The binder covers a largely helical surface of a DRTGG domain-containing protein from an Erysipelotrichaceae bacterium. Methionine, leucine and alanine side chains form a nonpolar patch there, bordered by charged residues. The first two helices of an 87-residue minibinder lie across it.

The target sequence: MKISELIEKTGFSLATRNLETEAEVTGVYCGDLLSWVMGRGEPGQAWITVQVHNNVIAVALLREFSCVIIADGAMVSEDLIQKAEEEQLVLIESKLPVYETAQKLNALGL

The starting binder: SPERILRDVFAGGDPSDELLVLAAFNASVEHAERHGEEVLRALEDVLVEFLLRHPEVIGYFERAYAEMTPRQREVLERAMRRVAARQ

Predicted starting complex, target first:
């Protein structure tokens, strides 16, 4: 499933508006503890997290996540968006808590 | 750039968090293996700077050494030799 289709079908908000959304989403990883994320995340996964620290971008690029979904309405600063765009990392926002955000992706077959 | 991504992973962490430091190292070696020798050299450079700045983390790597892959050991050993040469 392409990121663009994920956004369309979930109704989540694209924060990195200047980026193309053509990458394939091959799975989902949920988690906020960065040591676990770095050990367990896999390339192509959409990463659901409430972390909004700049290190999120580096971790996502290192694990080669297809996108990051910031859940629970956690505040995504303009600085984080700009840095994500510079690094070509798609950021998406969900107002839903982590579980409900994951349920939306699961309903799409992810 | 690869060097910036790798530097940010280590700089964004807490050097007193042994699990985080080891996870960052393991993930960085895995990433560099996917992307070739240029990225491996960048990782070595980043790791040298990290070890010089945070010598306390050396003990974490010593304790984990027996569980490391051959590539992890190679990267660590090259970085440690460069750290020793700069003392």

All structures and binding changes described here are computed predictions, not measurements. Each mutant alters one binder residue in the best design so far and is compared with that design.

Binding is evaluated for valine 9 to tyrosine, which is predicted to hurt it severely. Val9, in the binder's first helix, rests against the target's Ala58 and Leu62. The mutant yields no reliable bound arrangement, so its contacts cannot be described, though the ring may be too large for the space. Valine stays.

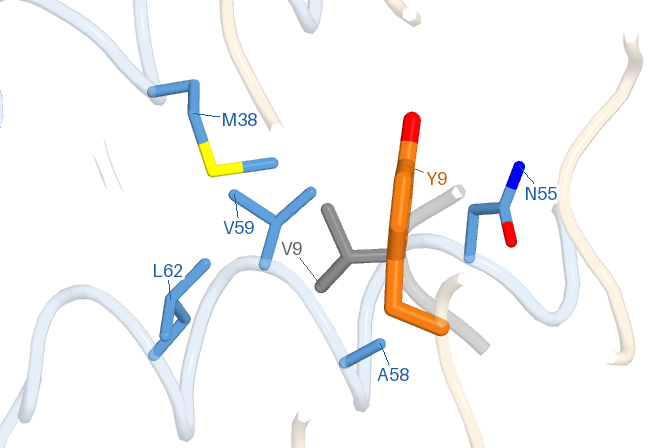
Valine 9 to tyrosine near the target's Ala58 and Leu62, with the old side chain gray, the new one orange and target residues blue. The close-ups each come from a single predicted structure, whose polar contacts are dashed; the text follows the consensus of the predictions, so the two can differ.

As for histidine 31 to phenylalanine, the binder ends up with better predicted binding. In the second helix, His31 lies against the target's Leu62 and hydrogen-bonds to that residue's backbone and to Glu64. Phenylalanine gives up these bonds but keeps the packing, which suggests that a nonpolar ring beside the leucine is worth more. This mutant becomes the best design so far.

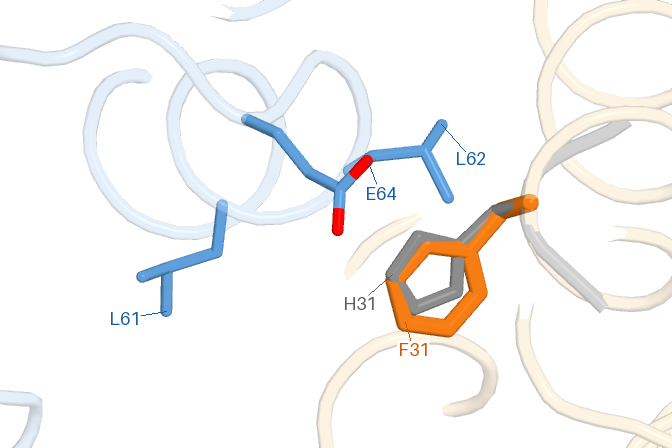
Histidine 31 to phenylalanine, with the target's Leu61, Leu62 and Glu64.

The modelled effect of valine 9 to phenylalanine is strongly unfavorable. The ring retains valine's contacts with the target's Ala58 and Leu62 and reaches Met38. Elsewhere, the binder's Ile5 loses the target's Leu62, while its Phe31 gains Glu64. The bulk probably disturbs a close fit, and the mutation is dropped.

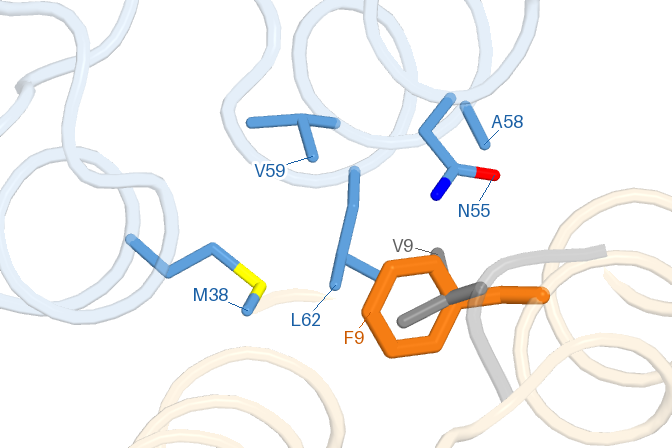
Valine 9 to phenylalanine, with the target's Met38, Ala58 and Leu62.

Changing aspartate 8 to phenylalanine is predicted to hurt binding. Asp8, in the first helix, sits near the like charge of the target's Glu87. Phenylalanine removes that pairing and packs against the target's Ile57 and Ala58, and the binder's Phe31 gains Glu64. However, the binder's Ile5 loses Leu62 and its Ala27 loses Met38, losses that may outweigh the gains. Aspartate stays.

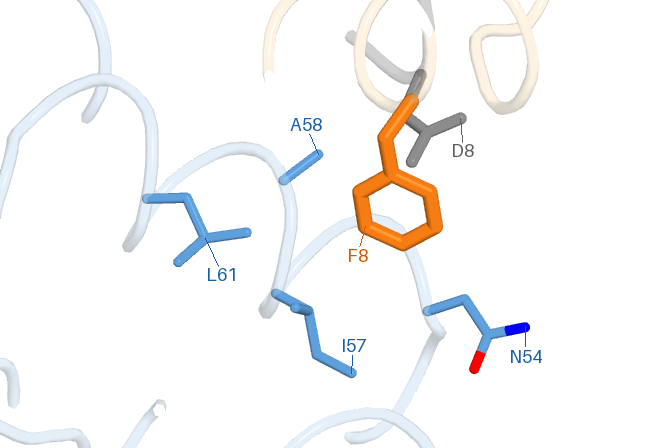
Aspartate 8 to phenylalanine, with the target's Ile57, Ala58 and Leu61.

With alanine 24 to phenylalanine, the binder ends up binding less well in the prediction. Ala24, in the second helix, touches the target's Met38, and the ring extends this to Val59 and Leu62. The added contacts do not explain the decline, although a large side chain might keep the helix from settling closely. Alanine is retained.

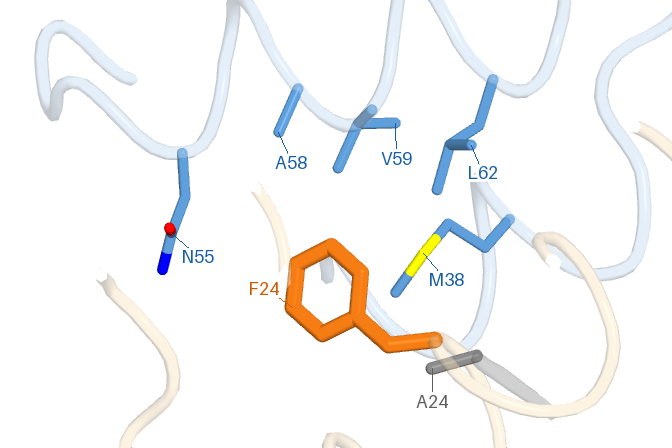
Alanine 24 to phenylalanine, with the target's Met38, Val59 and Leu62.

Valine 9 to leucine has an unfavorable predicted effect. Leucine touches the same target residues, Ala58 and Leu62, and the binder's Asp8 gains a salt bridge to the target's Lys83. The penalty is smaller than with either aromatic ring, consistent with a site that has little room beyond a valine. The mutation is not kept.

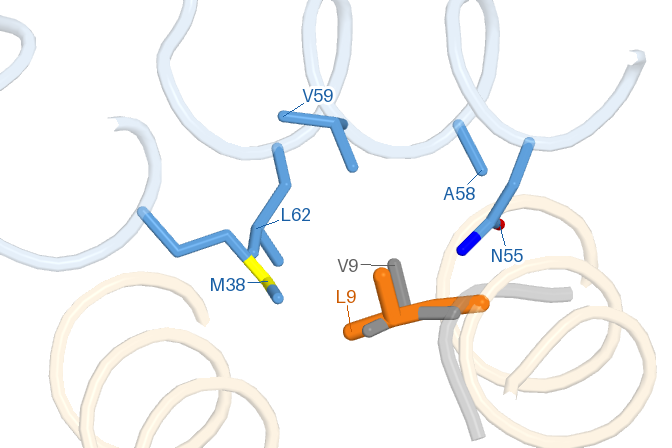
Valine 9 to leucine, with the target's Ala58, Val59 and Leu62.

Binding is next computed for serine 28 to valine, which hurts it badly. Ser28, in the second helix, only grazes the target's Leu62. Valine packs against it, but the binder's Ala23 loses the target's Met38. A branched side chain may wedge the surfaces apart here, so that a local gain costs packing further along the helix. Serine stays.

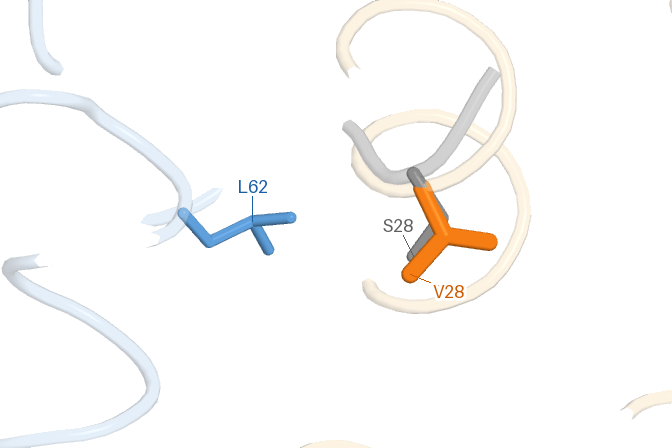
Serine 28 to valine, with the target's Leu62.

As for isoleucine 5 to valine, predicted binding ends up about the same. Both side chains reach from the first helix to the target's Leu61 and Leu62, so isoleucine's extra carbon appears dispensable. With no clear gain, the design keeps isoleucine.

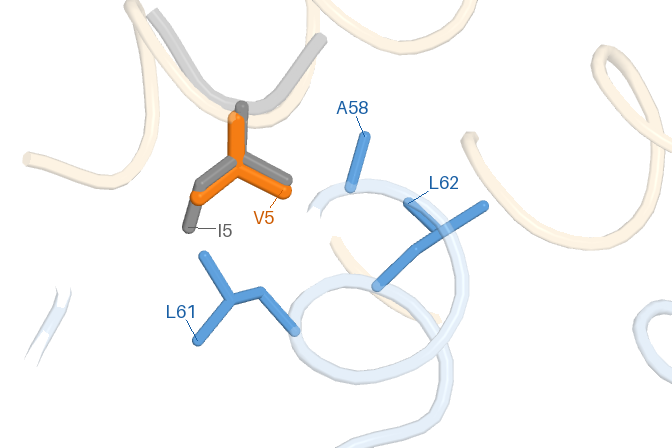
Isoleucine 5 to valine, with the target's Ala58, Leu61 and Leu62.

The computed effect of arginine 34 to lysine is neutral. Arg34, in the second helix, forms a salt bridge with the target's Glu64 but lies near the positive Arg63. Lysine keeps the bridge, packs against Glu64 and avoids the like-charge approach. Either positive side chain seems adequate, and arginine remains.

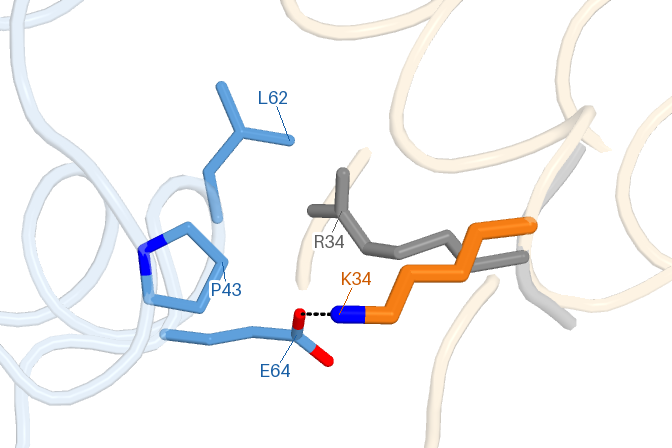
Arginine 34 to lysine, with the target's Pro43, Leu62 and Glu64.

Changing phenylalanine 31 to tyrosine is predicted neither to help nor to hurt. Tyrosine preserves the packing against the target's Leu62 and adds Glu64, while the binder's Arg4 loses its salt bridge to the target's Glu87. The shared six-membered ring probably accounts for the similar result. Phenylalanine stays.

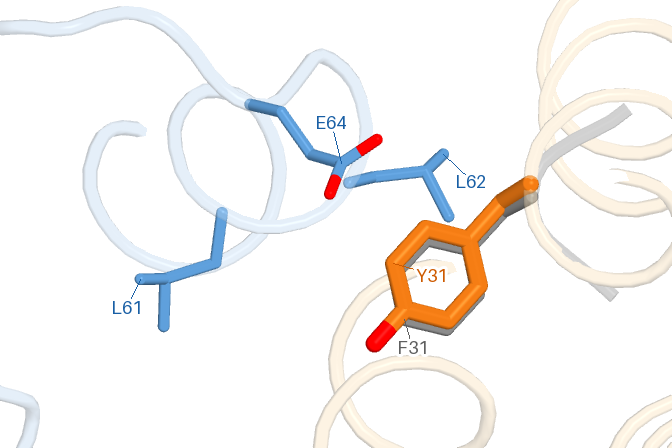
Phenylalanine 31 to tyrosine, with the target's Leu61, Leu62 and Glu64.

With phenylalanine 31 to methionine, the binder ends up with far worse modelled binding. Methionine still touches the target's Leu62, so the contacts alone do not explain the fall. Nonpolar character is apparently insufficient, and a broad, rigid ring may cover the leucine better than a flexible chain does. The mutation is discarded.

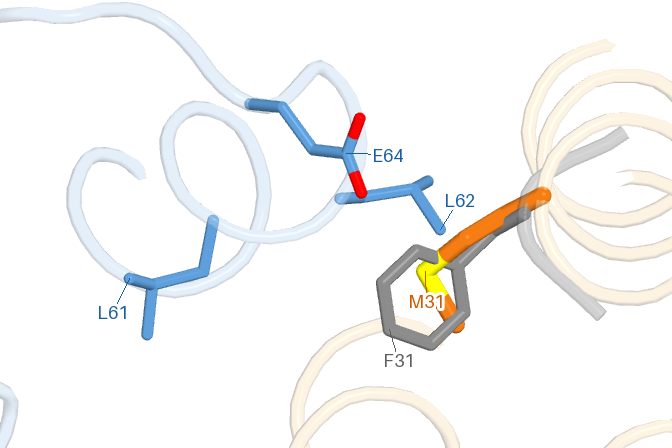
Phenylalanine 31 to methionine, with the target's Leu61, Leu62 and Glu64.

Leucine 20 to isoleucine is neutral for predicted binding. Leu20, early in the second helix, packs against the target's Leu34, Ser35 and Met38. Isoleucine keeps Leu34 and Ser35 but loses Met38, while the binder's Phe31 picks up the target's Glu64. The position seems to tolerate a change of shape, and leucine is retained.

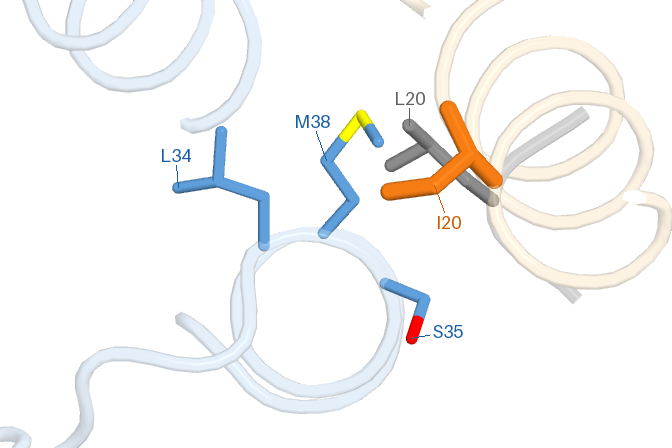
Leucine 20 to isoleucine, with the target's Leu34, Ser35 and Met38.

Binding is evaluated for alanine 24 to lysine, which is expected to weaken it. Lysine still touches the target's Met38, but the binder's Ala23 and Ala27 both lose that residue. New contacts from the binder's Asp8 to Lys83 and its Phe31 to Glu64 do not compensate. As with phenylalanine here, the likely difficulty is size. Alanine stays.

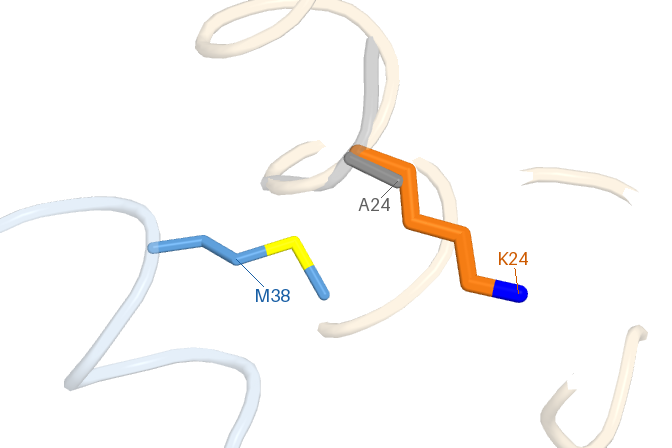
Alanine 24 to lysine, with the target's Met38.

As for alanine 23 to isoleucine, the binder ends up binding much worse in the model. Both residues contact the target's Ser35 and Met38 from the second helix. With isoleucine, the binder's Leu20 loses the target's Leu34, although its Phe31 gains Glu64. The added bulk plausibly lifts this end of the helix, and the mutation is dropped.

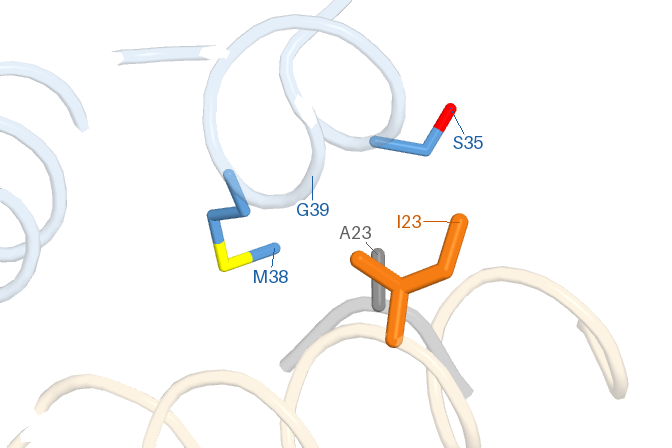
Alanine 23 to isoleucine, with the target's Ser35, Met38 and Gly39.

The predicted effect of alanine 27 to arginine is very unfavorable. Ala27, midway along the second helix, touches the target's Met38 and Leu62. Arginine keeps these contacts and hydrogen-bonds to the backbone of Met38 and Gly39, but it also presses against the target's positive Arg63. The binder's Ala23 loses Ser35, and its His35 loses a hydrogen bond to Glu64. Crowding and repulsion may both contribute, and alanine remains.

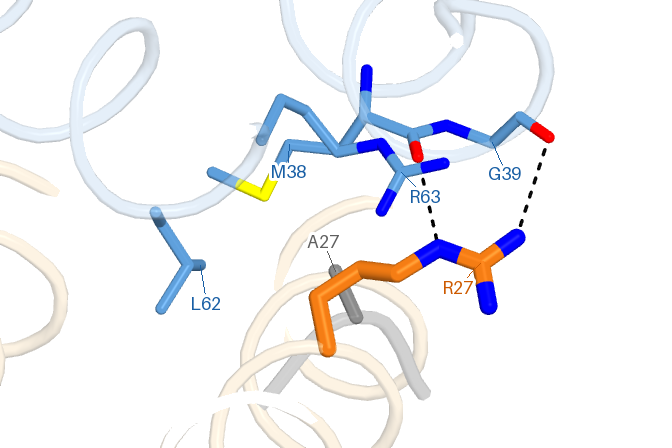
Alanine 27 to arginine, with the target's Met38, Gly39, Leu62 and Arg63.

Changing leucine 20 to tyrosine is predicted to help binding. Tyrosine keeps leucine's packing against the target's Leu34 and Met38, gives up Ser35 and forms a hydrogen bond to Asn55. The binder's Phe31 also gains Glu64, but it does so in the neutral isoleucine mutant too. The benefit therefore more likely comes from a ring that covers nonpolar surface while carrying a hydroxyl to a polar partner. This mutant becomes the best design so far.

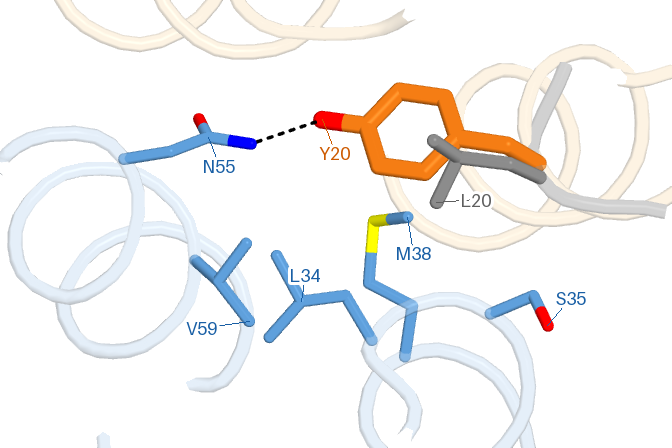
Leucine 20 to tyrosine, with the target's Leu34, Ser35, Met38 and Asn55.

With aspartate 45 to serine, predicted binding ends up about as it was. The position lies in the third helix, and neither side chain makes a lasting contact with the target, which probably explains the indifference. Aspartate stays.

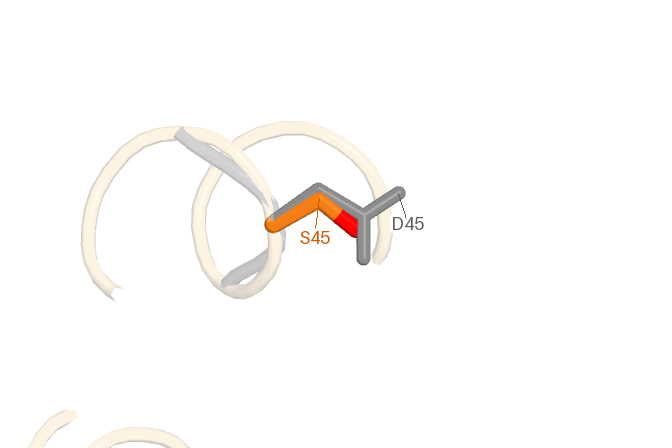
Aspartate 45 to serine, with no target residue close enough to be drawn.

The best design overall carries histidine 31 to phenylalanine and leucine 20 to tyrosine. Its interface is modelled with confidence, and its predicted binding is far better than that of the starting binder.

Its sequence: SPERILRDVFAGGDPSDELYVLAAFNASVEFAERHGEEVLRALEDVLVEFLLRHPEVIGYFERAYAEMTPRQREVLERAMRRVAARQ

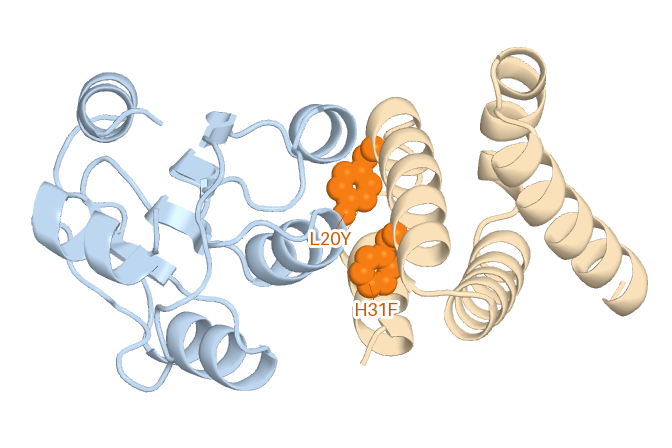
The whole final complex, with the target pale blue, the binder pale orange and the side chains that differ from the start as orange spheres.

On this target, the predictions favor a close fit over Met38, Ala58 and Leu62, with an aromatic ring toward each end of the binder's second helix. Binder position 20 does best with tyrosine, which packs against the target's Leu34 and Met38 and hydrogen-bonds to Asn55. Position 31 needs a ring against the target's Leu62, with phenylalanine and tyrosine serving about equally, ahead of histidine and methionine.

Between the rings, the predictions favor the binder's small Ala23, Ala24, Ala27 and Ser28. Its first helix is best served by valine at position 9 and by isoleucine or valine at position 5. Around this core, the binder's Arg4 pairs with the target's Glu87, its Glu30 with Arg63, and its His35 and Arg34 with Glu64. Of these, only position 34 is varied, and lysine serves there too.

The changes to avoid are added bulk at binder positions 9, 23, 24, 27 and 28, phenylalanine at 8, and methionine at 31. At the tightly fitted positions, a larger side chain may touch more of the target and still lower predicted binding.